A tryptophan, with its broad indole ring, stands out on one helix of the DUF2247 family protein from Bacillus subtilis. The site around it combines hydrophobic side chains, helical glutamates and a short loop bearing a proline and a histidine. The binder is a nanobody (VHH), numbered sequentially along its chain, as is the target. All structures here are computed, and so is every verdict on whether a mutation helps, harms or preserves binding.

Target sequence: MKIALNTFKVHHVNDDWKTLYVGLKQGWINKIEVMNYAVEYLMNHPGVHQEEVLELAWGDKDDIEEAILNILRVEENSFYAIEKRKWRYVILLEVKSNYSDHAMELLSKLAEVYADMNYPKRYGGFYSLSSF

Starting nanobody: QVQLQESGGGLVQAGGSLRLSCAASGSISSFNTVGWYRQAPGKQREFVAISYKTFILYAGSVKGRFTISRDNAKNTVYLQMNSLEPEDTAVYYCNVRNKTDEYWGQGTQVTVSA

Backbone model:
């Protein structure tokens, strides 16, 4: 089972620069995925001029995490825990998809993880996505 | 402080070519980012081409027809525009940037007749 930024798209969960930062920090995504995201971002935001996005699209810098923080202009502590929970939710959705033949055991484990993660009941599409 | 002046615009028939030049009043070698943008009447300014070090990105509508380049010795940025279409009609602006400074030119009109 491979976890990637495309996993968010498969499960219809929004991803942004916070998602990239946490995924990179946790080792769930790599430098190439960040570079590809930056290129796509430039194509979808034609007025963007931030050098940090161009640095990431260029792909030859080693300080990728700092570039993302400069794009965000917020402190890591303001988003990291919430975004890590979002990553965990997406990872669990992917596990469900790969192990659907064991649904009772998997659903029990998913419910336990939801309780432990302290997910907001009304976080975006989570309830609408609970149909595993 | 750098001043930018575009030139090479004008009237051209569809299918024709133009080469835009953007002359800088001082050295541009410290600017990692150079770009061309355009604004048609009643529309927002949009990027045409951006160059950052070895990375180059073109707007989808111009890819394969336009080429950005720079000559640091002449302190000039270029936009070669081939196979021009009426939809390319706009004021074209050059831009240079680094982490601390950003400069824009005054713009040059490009008009492509059918």
């Amino acid at each position: 089972m491979k976890i990637a930024l495309n996993t968010f798209k498969v499960h219809h969960v929004n991803d942004d620069w916070k998602t990239l930062y946490v995924g990179l920090k946790q080792g769930w995504i790599n430098k190439i995925e960040v570079m590809n995201y930056a290129v796509e971002y430039l194509m979808n935001h034609p007025g963007v001029h931030q050098e940090e996005v161009l640095e990431l699209a260029w792909g030859d810098k080693d300080d990728i995490e700092e570039a993302i923080l400069n794009i965000l202009r917020v402190e890591e502590n303001s988003f990291y825990a919430i975004e890590k929970r979002k990553w965990r939710y997406v990872i669990l959705l992917e596990v469900k998809s790969n192990y659907s033949d064991h649904a009772m055991e998997l659903l029990s484990k998913l419910a336990e993880v939801y309780a432990d993660m302290n997910y907001p009941k009304r976080y975006g599409g989570f309830y609408s996505l609970s149909s595993f | 402080q750098v001043q930018l002046q575009e030139s090479g615009g004008g009237l051209v028939q569809a299918g024709g070519s133009l080469r835009l030049s953007c002359a800088a009043s001082g050295s541009i070698s410290s600017f990692n980012t150079v770009g061309w943008y355009r604004q048609a009447p009643g529309k927002q300014r949009e990027f045409v081409a951006i160059s950052y070090k070895t990375f180059i990105l073109y707007a989808g509508s111009v890819k394969g027809r336009f080429t950005i380049s720079r000559d640091n010795a002449k302190n000039t940025v270029y936009l070669q525009m081939n196979s021009l279409e009426p939809e390319d009609t706009a004021v074209y602006y050059c831009n240079v940037r680094n982490k601390t400074d950003e400069y824009w030119g005054q713009g040059t009109q490009v008009t492509v007749s059918a």

At the start, the binder's CDR2 lies against the helical part of the site, around target Trp58. CDR3 reaches target His49, Glu51 and Glu55, while Thr33 in CDR1 rests on target Leu54 and framework Phe47 on target Pro46. Each round mutates the running best and is compared with it.

Round 1 makes T54I, and predicted binding is much weaker. Binder Thr54, in CDR2, hydrogen-bonds to target Trp58, whereas the variant cannot be placed reliably on the target. Isoleucine keeps threonine's branching but has no hydroxyl, so the loss of a polar group or the added bulk may be responsible.

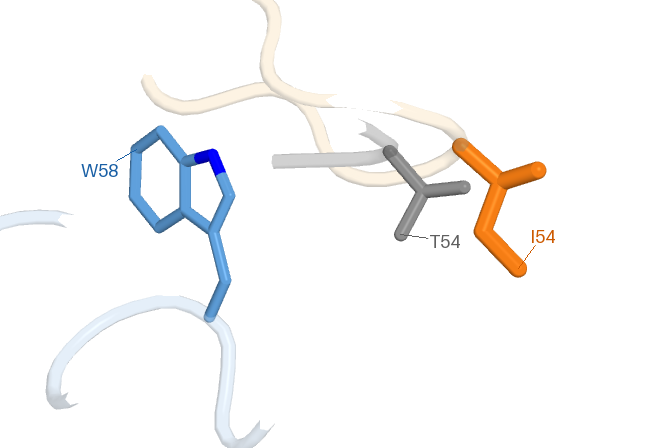
T54I beside target Trp58, with the old side chain gray, the new one orange and target residues blue. Dashes in these pictures mark polar contacts in a single prediction; only those that persist from model to model count as bonds in the text.

In round 2, L57M underperforms badly in silico. Binder Leu57, also in CDR2, packs against target Leu42 and Met43. Methionine is hydrophobic too, but longer and more flexible, and it yields no dependable model of the complex. Hydrophobicity alone seems insufficient here.

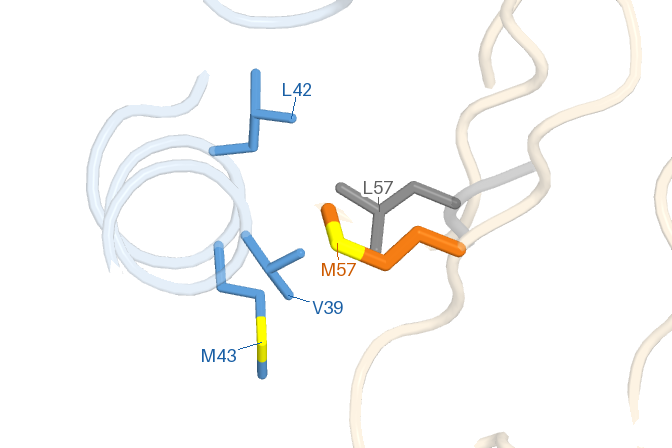
L57M with target Val39, Leu42 and Met43.

Round 3 tries L57E, which is predicted to be severely damaging. Leucine's contacts with target Leu42 and Met43 give way to an uncertain binding mode. A carboxylate on this nonpolar patch would probably shed water without finding a partner to compensate.

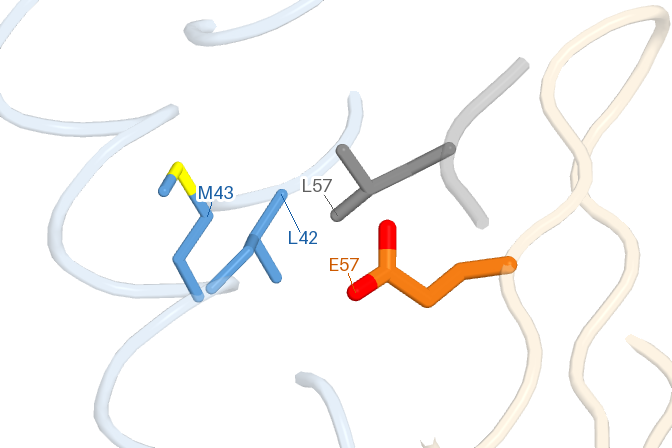
L57E with target Leu42 and Met43.

With Y52A in round 4, predicted binding is sharply reduced. Binder Tyr52, in CDR2, lies along target Glu51, Leu54, Glu55 and Trp58, spanning successive helical turns. No credible pose emerges with alanine, whose methyl group presumably covers too little of that surface.

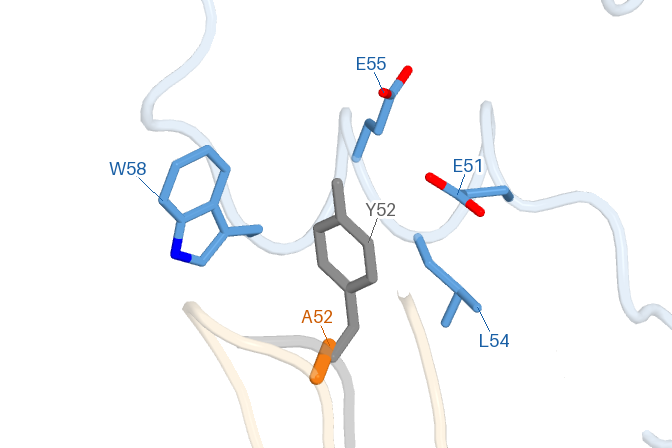
Y52A laid onto the earlier design's pose, with target Glu51, Leu54, Glu55 and Trp58.

Round 5 combines Y52E + K53G + R97H, and the variant falls far behind in silico. Besides Tyr52, the binder gives up Lys53, which leans on target Trp58, and CDR3's Arg97, which packs on target His49 and hydrogen-bonds to its backbone. The new complex is unresolved. Placing an acid near target Glu51 and Glu55 looks unfavorable, but the effects of these mutations cannot be separated.

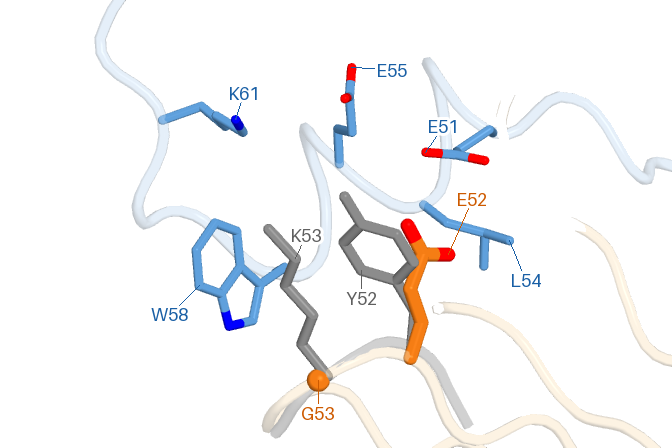
Y52E + K53G laid onto the earlier design's pose, with target Glu51, Leu54, Glu55, Trp58 and Lys61.

Y58L, in round 6, leaves predicted binding far weaker. Binder Tyr58 in CDR2 only grazes target Met43, yet with leucine the nanobody has no well-defined placement. The contacts do not explain this; the tyrosine may support the nanobody's own structure.

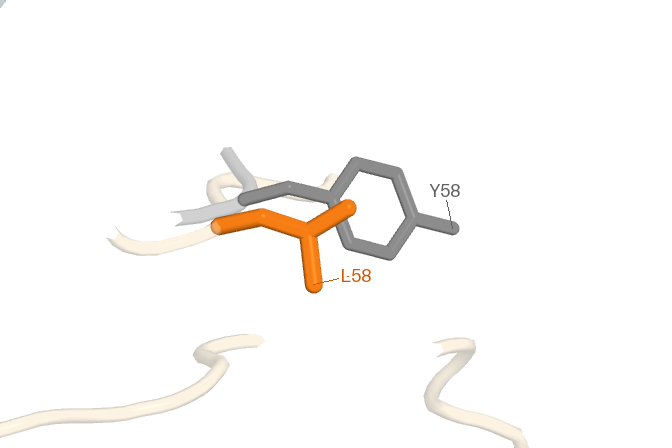
Y58L, with no target residue near enough to be drawn.

Round 7 introduces Y52W, and predicted binding drops steeply. Tryptophan keeps an aromatic ring where tyrosine meets target Glu51, Leu54, Glu55 and Trp58, but no trustworthy pose results. With alanine also faring poorly, the position seems to need a particular fit, which a wider ring without the hydroxyl does not supply.

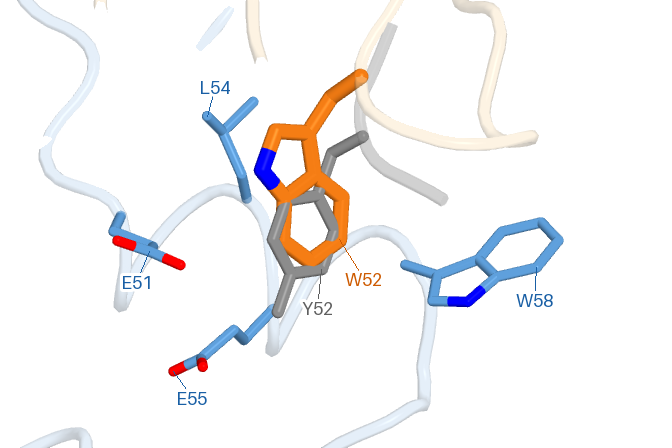
Y52W with target Glu51, Leu54, Glu55 and Trp58.

In round 8, L57I is predicted to be highly damaging. Isoleucine matches leucine in volume but branches closer to the backbone, and the packing on target Leu42 and Met43 can no longer be modelled with confidence. Together with the methionine and glutamate results, this suggests that leucine's exact shape matters.

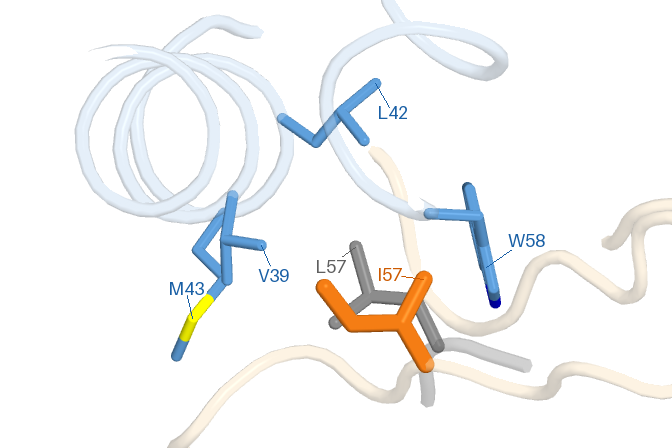
L57I with target Val39, Leu42, Met43 and Trp58.

F55V follows in round 9 and underperforms by a wide margin in silico. Binder Phe55, in CDR2, sits among target Val39, Leu42, Leu54, Ala57 and Trp58, a hydrophobic cluster well suited to a phenyl ring. Valine gives no convincing complex, probably because it is too short to fill that space. The starting design is still the running best.

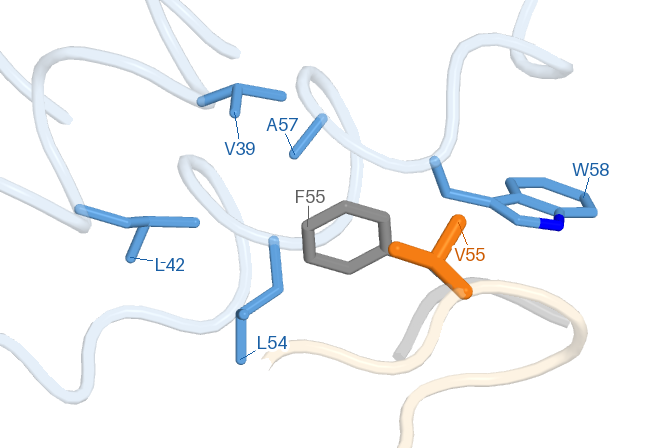
F55V laid onto the earlier design's pose, with target Val39, Leu42, Leu54, Ala57 and Trp58.

Round 10 makes I50V, and predicted binding is improved. Binder Ile50 in CDR2 only brushes target Leu54, while the smaller valine packs against it. Binder Phe47 also gains a backbone-to-backbone hydrogen bond with target Pro46. Trimming a methyl group may let the surfaces settle closer together. Val50 is carried forward.

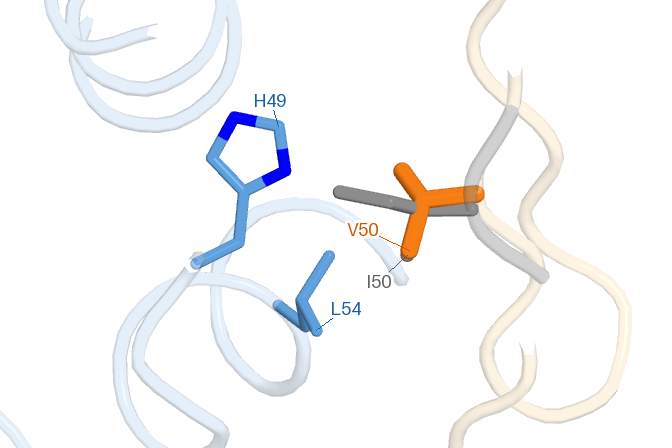
I50V with target His49 and Leu54.

For F55L in round 11, predicted binding is much reduced. Leucine still meets target Ala57 and Trp58 but loses phenylalanine's contacts with target Val39, Leu42 and Leu54. A new hydrogen bond from binder Thr33 to target Glu51 does not compensate. As with valine, an aliphatic side chain appears to be a poor stand-in for the flat ring.

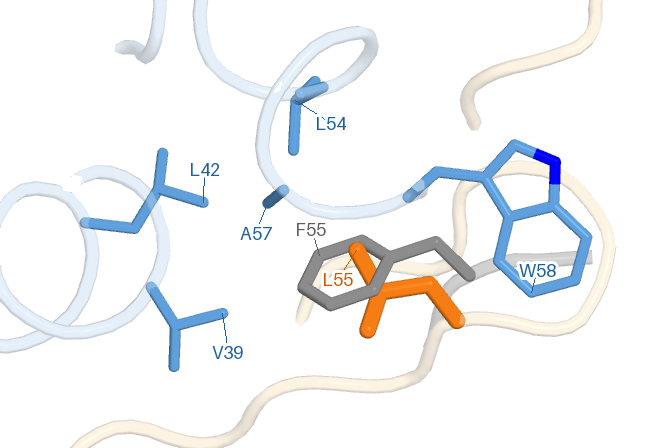
F55L with target Val39, Leu42, Leu54, Ala57 and Trp58.

Round 12 tests R97F, which is predicted to be tolerated, leaving computed binding about level. In the running best, Arg97 packs on target Val48 and hydrogen-bonds to the backbone of target His49; phenylalanine instead packs on target His49 and Leu54. Binder Tyr37 now meets target Pro46, binder Leu57 reaches target Val39, and binder Glu102 hydrogen-bonds to target His49. However, binder Phe47 loses its packing on target Pro46 and His49, along with its backbone hydrogen bond. These changes seem to cancel, and Arg97 stays.

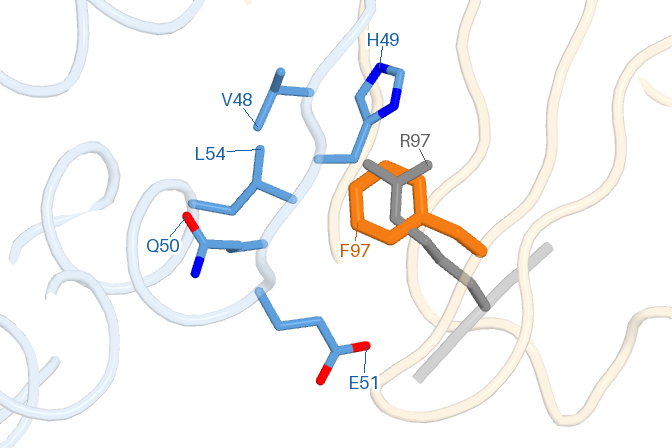
R97F with target Val48, His49, Gln50, Glu51 and Leu54.

Y52G, in round 13, makes predicted binding far weaker. Glycine removes the entire side chain that covers target Glu51, Leu54, Glu55 and Trp58, and the binding mode becomes uncertain. This echoes the alanine result, with added backbone flexibility as a possible further cost.

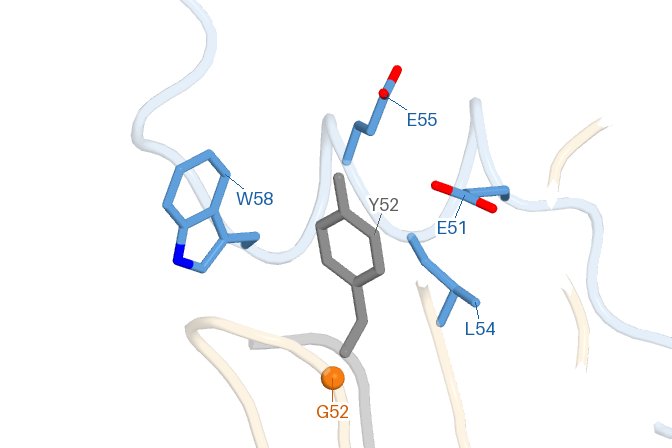
Y52G laid onto the earlier design's pose, with target Glu51, Leu54, Glu55 and Trp58.

Round 14 brings N32D + V50I + L57I, and the combination underperforms heavily in silico. Beforehand, binder Asn32 in CDR1 has no persistent target contact, Val50 rests on target Leu54, and Leu57 on target Leu42 and Met43. Afterwards there is no reliable pose. L57I was predicted to be damaging alone and could account for this, though the other mutations may contribute.

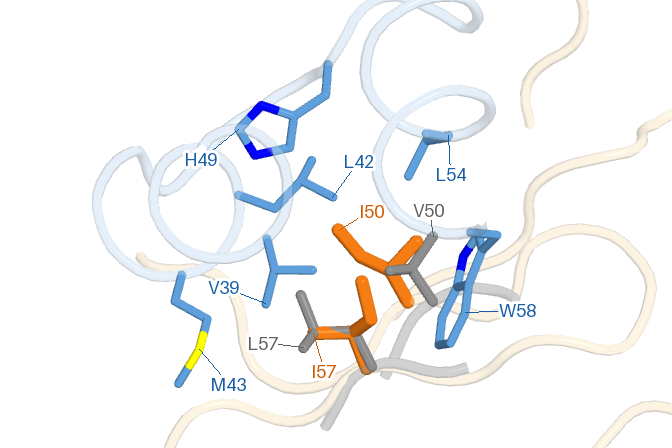
L57I + V50I with target Val39, Leu42, Met43, His49, Leu54 and Trp58.

In round 15, R97H is predicted to be advantageous. Histidine keeps arginine's packing on target Val48 but drops the hydrogen bond to the backbone of target His49. Binder Phe47 lets go of target Pro46 and His49, while framework Tyr37 settles on target Pro46 and Gly47, and binder Leu57 extends to target Val39. A compact ring may let the framework sit better against the target loop, although phenylalanine produced a similar shift with no predicted gain. His97 joins Val50 in the running best. This result also suggests that round 5 suffered from its CDR2 mutations.

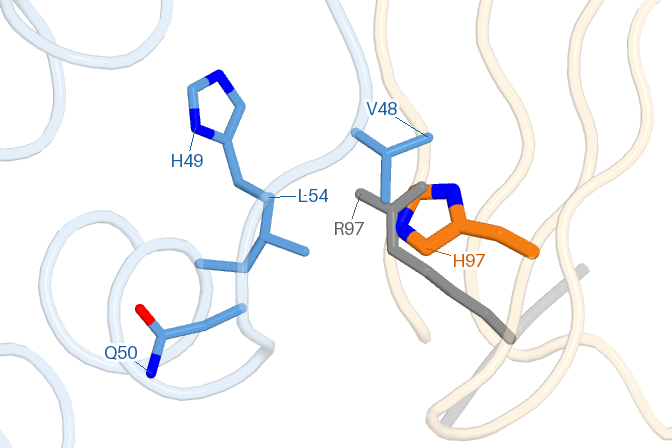
R97H with target Val48, His49, Gln50 and Leu54.

Round 16 makes F55Y, and predicted binding is greatly reduced. In the running best, binder Phe55 packs on target Ala57 and Trp58; with tyrosine, the complex cannot be modelled confidently. The only addition is a hydroxyl, which may be hard to accommodate in these nonpolar surroundings. Considering valine and leucine too, the preference seems to be for a plain phenyl ring.

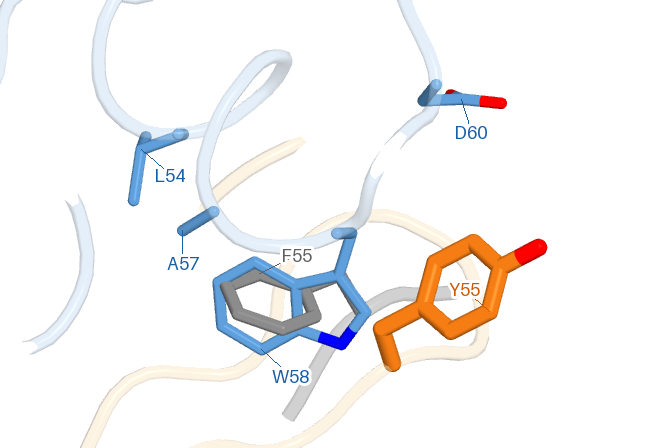
F55Y with target Leu54, Ala57, Trp58 and Asp60.

N95K, in round 17, is predicted to be strongly damaging. Binder Asn95 in CDR3 lightly touches target Val48, and lysine merely skims target Gly47 and His49. Binder His97 gains a hydrogen bond to the backbone of target His49, and binder Lys99 gains a backbone hydrogen bond to target Glu51 and a salt bridge with target Glu55. Meanwhile binder Tyr37 loses its packing on target Pro46 and its hydrogen bond to the backbone of target Gly47, and binder Leu57 leaves target Val39. The long, charged side chain may dislodge the target loop from the framework, at a cost the new polar contacts do not repay.

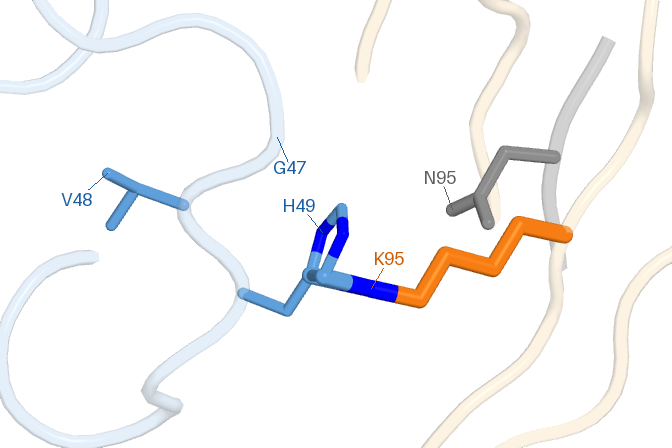
N95K with target Gly47, Val48 and His49.

Round 18 combines V50I + K99N + E102Y, and the variant outperforms the running best in silico. Each position keeps its partner: binder Ile50 packs on target Leu54 and, in CDR3, Asn99 on target Glu51 and Tyr102 on target Val48. Binder His97 gains a hydrogen bond to the backbone of target His49. An aromatic ring plausibly suits a valine better than a carboxylate does, but no mutation can be credited individually. All are kept, so isoleucine returns to position 50; valine's earlier advantage may have depended on its surroundings.

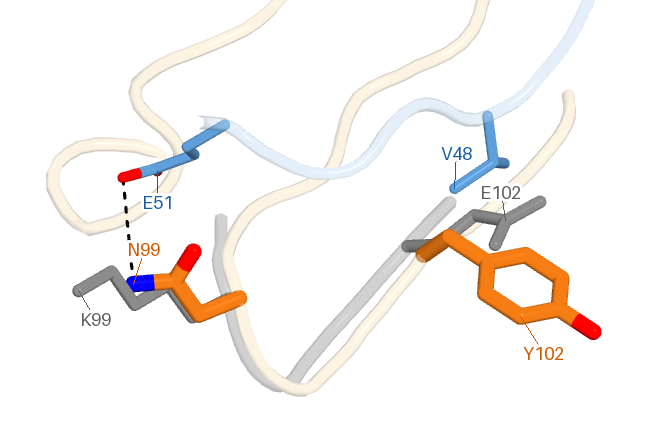
K99N + E102Y with target Val48 and Glu51.

This design is the best overall and differs from the start by R97H + K99N + E102Y. Its predicted binding is far stronger than the starting nanobody's, and its interface is modelled with confidence.

Final nanobody: QVQLQESGGGLVQAGGSLRLSCAASGSISSFNTVGWYRQAPGKQREFVAISYKTFILYAGSVKGRFTISRDNAKNTVYLQMNSLEPEDTAVYYCNVHNNTDYYWGQGTQVTVSA

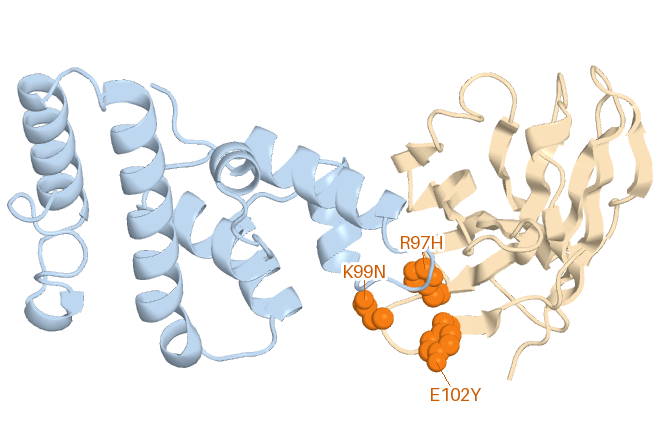
The whole final complex, with the target pale blue, the binder pale orange and side chains that differ from the start as orange spheres.

On the helical part of this target, the predictions favor keeping CDR2 closely fitted. Binder position 52 wants tyrosine, which in the final model lies along target Glu51, Leu54, Glu55 and Trp58 and hydrogen-bonds to target Glu55. Position 55 wants phenylalanine against target Ala57 and Trp58, and position 57 wants leucine against target Val39, Leu42 and Met43. Binder Thr54 and Tyr58 are best retained, while position 50 accepts valine or isoleucine against target Leu54. Polar contacts complete this region, with binder Lys53 forming a salt bridge to target Glu55 and binder Asn32 hydrogen-bonding to target Glu51.

Along the target loop, the predictions favor histidine at binder position 97, packing on target Val48 and bonding to the backbone of target His49, accompanied by Asn99 and Tyr102 as tested together. The framework's aromatic residues take part too, with binder Tyr37 on target Pro46 and Gly47, Trp104 on target Gly47, and Phe47 on target Met43. The predictions argue against shrinking or enlarging the binder's rings at 52 and 55, against putting a charge or even a similar hydrophobic residue at 57, and against lysine at 95.